The binder covers a patch of strands and loops on a DUF995 domain-containing protein from Hyphomicrobiales, where acidic side chains lie among aromatic and aliphatic ones. The effects described here come from a structural model: both structures and outcomes are computed, not measured.

Target: MPIRALAFSLIIAGFAGGVSAAGAAETFRQLKGSEIAARFKGMEFTDDEVHWAYVFDRSGRLSSFSMGKKGTGAWRVEKDKLCLDRGSEQGCYEVWTSSRNAQLRQPGSDIFEEGILQTPAARQ

Starting minibinder, 66 residues: PTLAERLLMLIAELEQQLQQAQQRYRQRGQQRPDAASRREENQLAQQIRRAELAYYAELKEQRRQQ

Co-folded model of the target and the binder:
């Protein structure tokens, strides 16, 4: 019965941790090439309001929907990068992901595309 | 004009510049663009994509204000 001092020390640490960290900043990590292939193959990359979309067909074809226009192109994974041919633009991107979003980043550029990966929507 | 309208006009202007750049190398009789022409085309394509993303952000902001 002599353990009256030990009951207090453990409880206080548990309350402060549950609220703040996850909501304040989104944490991204860079994907390796095999992870890129697994995440994008057969999937749609789009913003959460469906203003634009890219569909990554399993064959390596890329379909785009942007600015009210449809387009076609190609995609592939080279090493640890996602390489796209979107007509006039050809480039390879680092893929960074969080729990919710994916970003296509180009080294040396402040431009990135951010969206979600989901099952492709039906389109006419 | 609104910001969204200005961004659409910028996109159209950049698309015209891209077409003009492509026409220049084709007028030189080349079947494929050289490295400098490819860099120019990619830079213009990046500017177009940046303007498109800004346009989408403006549309989202307008929707939020309604």
């Amino acid at each position: 019965m002599p353990i009256r001092a030990l009951a207090f020390s453990l409880i206080i640490a548990g309350f402060a941790g549950g609220v703040s960290a996850a909501g304040a900043a989104e944490t991204f990590r860079q994907l390796k090439g095999s992870e890129i292939a697994a995440r994008f193959k057969g999937m749609e990359f789009t913003d959460d309001e469906v203003h634009w979309a890219y569909v990554f067909d399993r064959s390596g074809r890329l379909s785009s929907f942007s600015m009210g226009k449809k387009g076609t192109g190609a995609w592939r994974v080279e090493k640890d990068k996602l390489c796209l041919d979107r007509g006039s633009e050809q480039g390879c991107y680092e893929v960074w992901t969080s729990s919710r979003n994916a970003q296509l980043r180009q080294p040396g550029s402040d431009i990135f595309e951010e969206g979600i990966l989901q099952t492709p929507a039906a389109r006419q | 004009p609104t910001l969204a309208e200005r961004l659409l006009m910028l996109i159209a202007e950049l698309e015209q510049q891209l077409q003009q750049a492509q026409q220049r190398y084709r007028q030189r009789g080349q079947q494929r663009p050289d490295a400098a022409s490819r860099r120019e085309e990619n830079q213009l394509a990046q500017q177009i994509r940046r303007a498109e993303l800004a346009y989408y952000a403006e549309l989202k902001e307008q929707r939020r204000q309604q």

The binder meets the target mainly through its second helix. Mutations are always in the binder, and each variant is compared with the template, meaning the best design so far.

The first variant combines E52I and K60Y in helix 2. E52 rests against target M67, while K60 forms a salt bridge with target D47 and touches E49. The pair is predicted to be very detrimental to binding. The model cannot place this binder reliably. Tyrosine cannot replace the positive charge beside D47, which may be part of the cost.

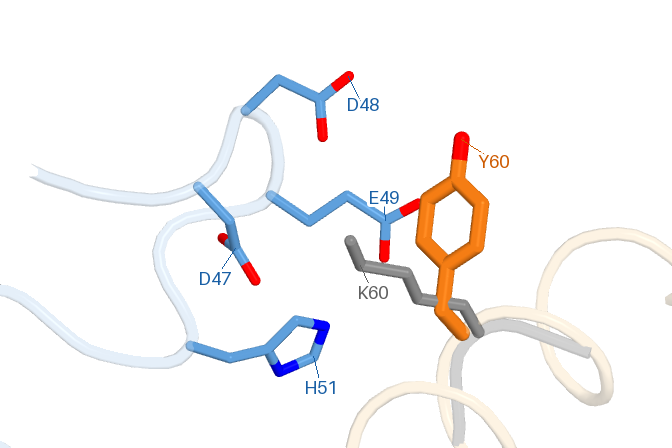
K60Y near target D47, D48, E49 and H51, with the old side chain gray, the new one orange and the target blue. Each close-up shows one of several predicted models, with close polar atoms joined by dashes; the description keeps to bonds found in a majority of the models.

Next come L18M and A45V. L18, in helix 1, touches target S88, and A45, in helix 2, touches E89. Predicted affinity is lower than the template's, with no dependable pose. Branched valine suits a helix less well than alanine and may crowd the target loop.

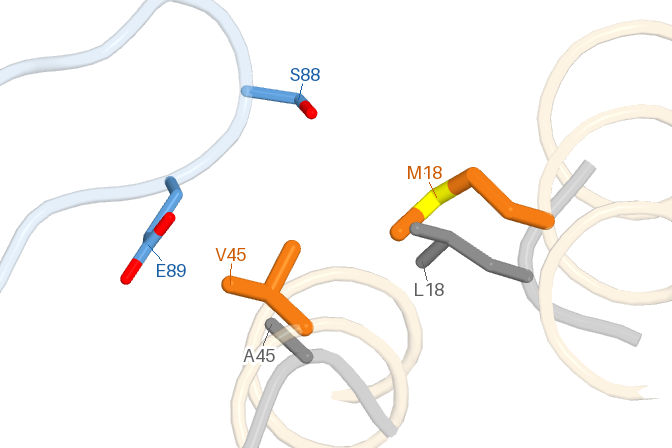
A45V and L18M beside target S88 and E89.

R49Y and L53M change neighboring turns of helix 2. R49 lies against target Y54 and pairs with E113, despite sitting near the positive R86; L53 also touches E113. With these mutations, recognition is expected to deteriorate sharply. No convincing complex emerges, possibly because the salt bridge is forfeited.

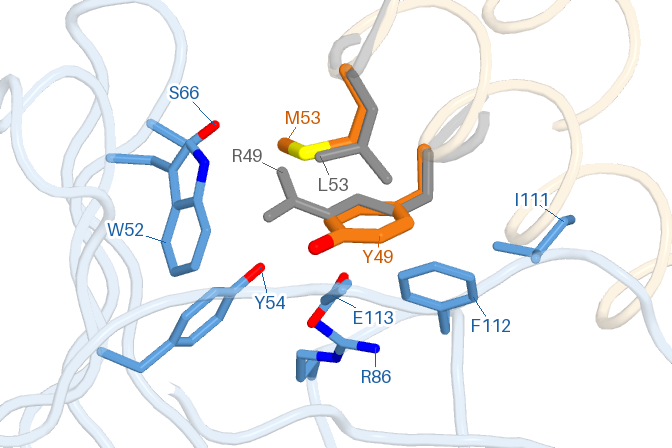
R49Y and L53M among target Y54, R86, I111, F112 and E113.

E15Q neutralizes a helix 1 residue that grazes target K69, and R49K shortens the partner of E113. After both, the binder is predicted to bind more loosely. Its placement is uncertain. Lysine keeps the charge, so arginine's reach and flat hydrogen-bonding tip may matter too, though E15Q could be responsible.

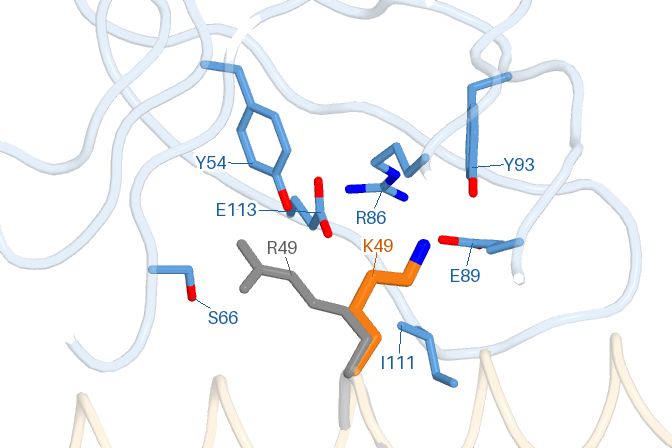
R49K with target Y54, R86, E89 and E113.

A45G removes the methyl group against target E89, and Y55F removes the hydroxyl from a ring against M67. By the model's reckoning, this variant is a stronger binder, and it becomes the template. G45 only brushes S88 and E89, while F55 stays on M67. Extra room for the loop or a less polar partner for methionine could explain the gain.

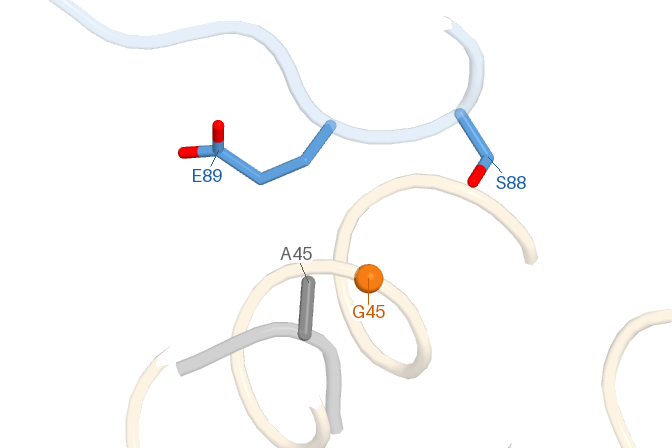
A45G next to target S88 and E89.

N42Q lengthens a helix 2 residue that hydrogen-bonds to the backbone of target Q90, and G45K adds a long side chain beside S88 and E89. Together they are expected to harm binding severely. The model finds no trustworthy arrangement. As with valine, position 45 may lack room, even for a charge complementary to E89.

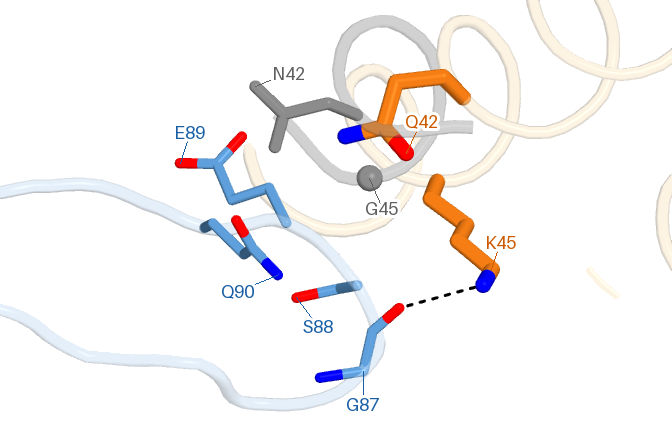
N42Q and G45K along target G87 to Q90.

L18I reshapes the contact with target S88, and K60R changes a residue that pairs with D47 and now touches V50. Computed affinity falls below the template's. I18 still meets S88, and R60 keeps the salt bridge while touching E49 instead of V50. Such similar contacts do not explain the loss.

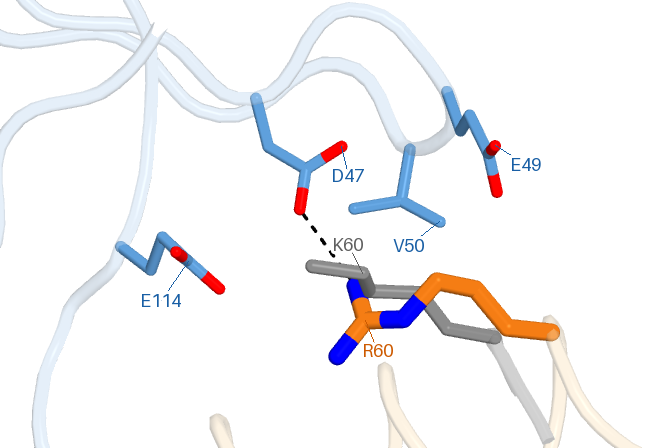
K60R with target D47, E49 and V50.

N42E replaces the hydrogen-bond partner of the target's Q90 backbone, and Q46T shortens a helix 2 residue resting on E89. Recognition is predicted to worsen. The hydrogen bond disappears, E42 just grazes S88, and T46 hardly reaches E89. Thinner contact and added negative charge near an acidic loop are plausible causes.

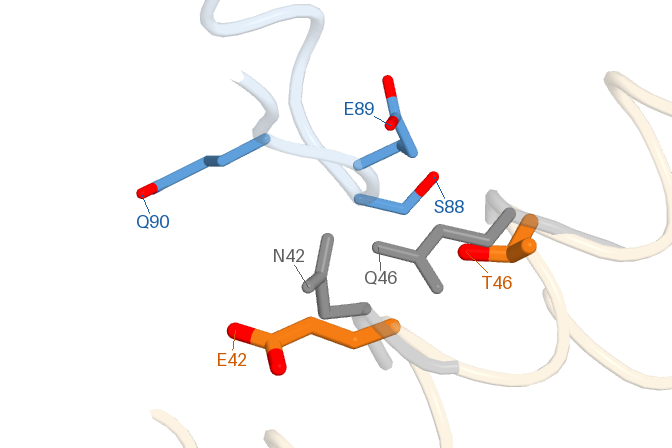
N42E and Q46T by target S88, E89 and Q90.

E41M replaces a helix 2 glutamate that skims target S88, and E52R reverses the charge resting on M67. The binder is now predicted to bind tighter, and both mutations enter the template. M41 makes no lasting contact, but R52 forms a salt bridge with E89, although target R86 is close. Binder I48 gains contact with S88, R63 rests on E49, and R49 hydrogen-bonds to the L104 backbone. Meanwhile N42 lets go of Q90, Q46 of E89, and Y56 of M67's side chain. Better charge matching probably outweighs those losses.

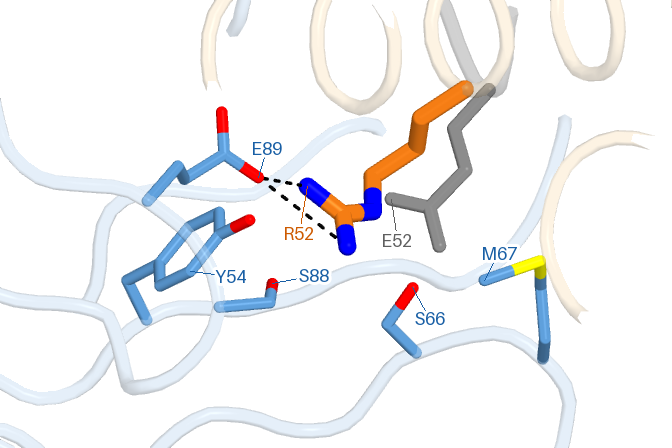
E52R among target Y54, S66, M67, S88 and E89.

Now take Y56E and K60H. Y56, in helix 2, lies against target V50 and W52 and hydrogen-bonds to S66 and the M67 backbone; K60 pairs with D47. The model rates this a much weaker binder and cannot settle on a pose. Glutamate gives up the ring's packing, and mostly neutral histidine is a poor partner for aspartate.

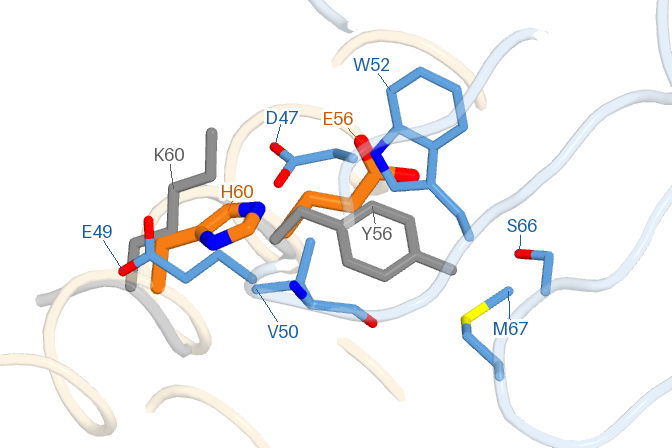
Y56E and K60H with target D47, V50, W52, S66 and M67.

I11V, in helix 1, and F55L both trim side chains touching target M67. The combination is expected to be strongly detrimental. The binder adopts a different pose, in which neither residue keeps a steady contact. The smaller side chains presumably fail to enclose the methionine.

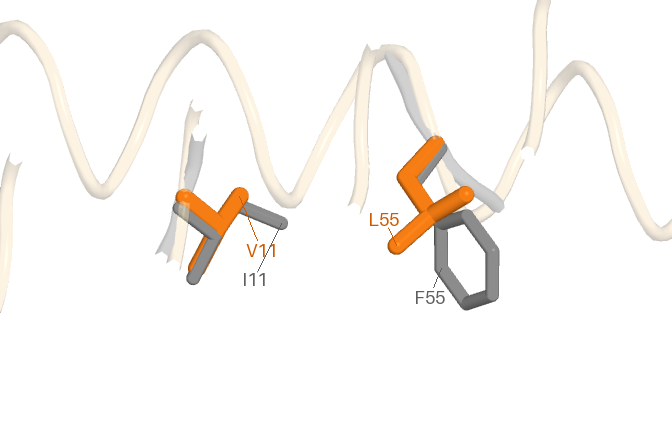
Close-up of binder mutations F55L and I11V.

L8R changes a helix 1 residue on target M67, and L53I reshapes one lying across I111, F112 and E113. Predicted affinity is higher, making this the new template. R8 stays against M67 and adds a hydrogen bond to its backbone, while I53 keeps the same partners. Binder Y56 regains its packing on M67 as R63 eases off E49. A firmer hold around M67 may account for the improvement.

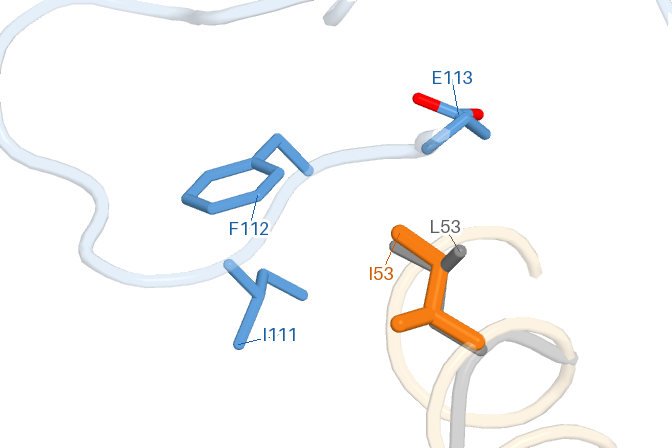
L53I against target I111, F112 and E113.

Y56I replaces the ring that meets target V50, W52, S66 and M67, and R63V shortens a helix 2 residue just reaching E49. Recognition is expected to suffer greatly. No reliable pose remains. Isoleucine is hydrophobic but offers no side-chain hydrogen bonds; taken with Y56E, this suggests the site needs both ring and hydroxyl.

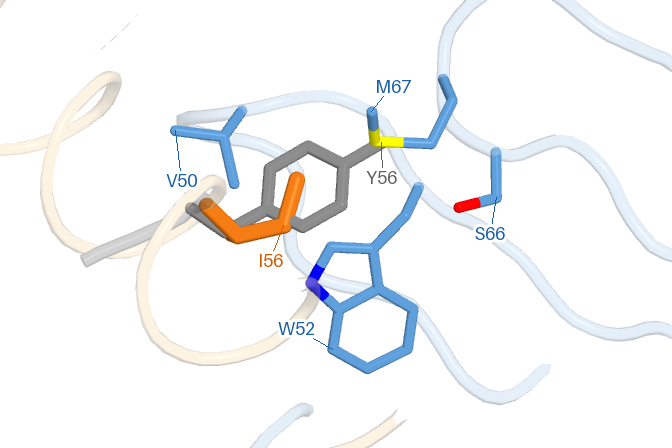
Y56I with target V50, W52, S66 and M67.

Q46Y enlarges a residue in faint contact with target Q90 and Q106, and F55L again removes the ring on M67. The result is predicted to bind far more loosely, with no well-defined placement. Both F55L variants fare badly, which points to a need for the aromatic ring, although neither isolates it.

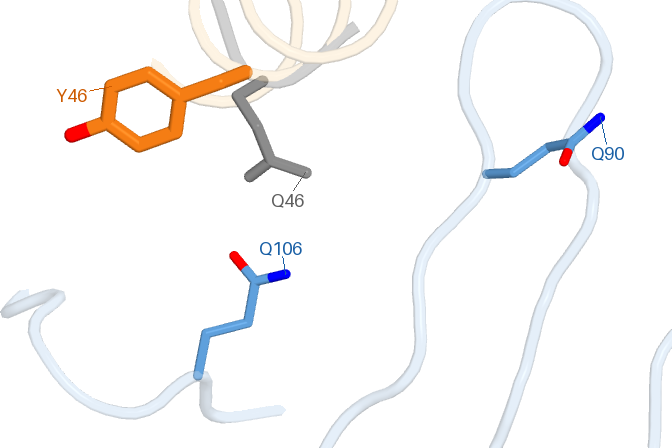
Q46Y near target Q90 and Q106.

R52W replaces an arginine now paired with target E89 and E113, and I53M changes the residue across I111, F112 and E113. This is a far weaker binder in the model, which cannot position it with confidence. Tryptophan cannot form those salt bridges, and methionine at 53 has now appeared in two poor variants.

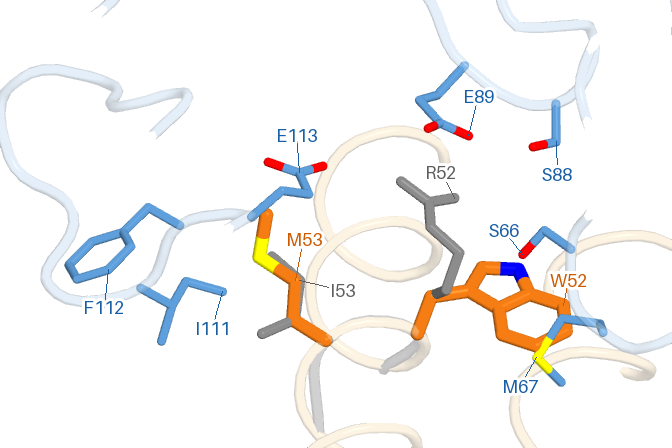
I53M and R52W with target M67, E89, I111, F112 and E113.

R8Y and L18W put aromatic rings on helix 1, where R8 touches and hydrogen-bonds to target M67 and L18 touches S88. The pair is predicted to benefit binding, and both are kept. Y8 rests on M67 without the hydrogen bond, and W18 covers G87 as well as S88. Binder E15 gains a hydrogen bond to S88, and I48 shifts from S88 to E89. Tryptophan's broad face may cover this loop better than leucine, methionine or isoleucine.

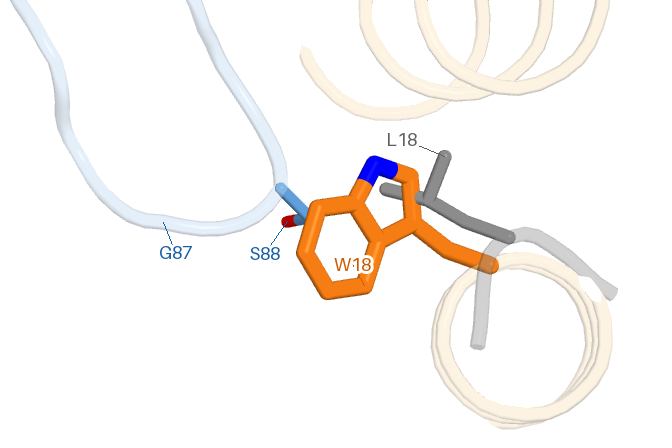
L18W against target G87 and S88.

That variant is the best overall, with a confidently modelled interface and far better predicted binding than the start. It carries L8Y, L18W, E41M, A45G, E52R, L53I and Y55F.

Final sequence: PTLAERLYMLIAELEQQWQQAQQRYRQRGQQRPDAASRREMNQLGQQIRRARIAFYAELKEQRRQQ

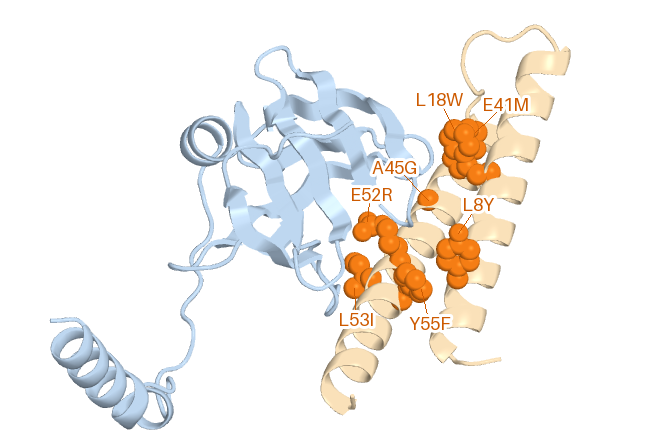
The final complex, with the target pale blue, the binder pale orange and side chains that differ from the start as orange spheres.

Since mutations came in pairs, individual preferences remain inferences. The predictions favor surrounding target M67 with large hydrophobic side chains: binder Y8, I11, F55 and Y56, the last also hydrogen-bonding to S66 and the M67 backbone. They favor arginines at 49 and 52 facing target E89 and E113, and lysine at 60 for D47. Isoleucine at 53 suits target I111 and F112, while the G87 to E89 loop appears to suit tryptophan at 18 and a minimal residue at 45. They argue against bulk at 45, methionine at 53, losing the rings at 55 or 56, and trading the positive charges at 49, 52 or 60 for neutral side chains.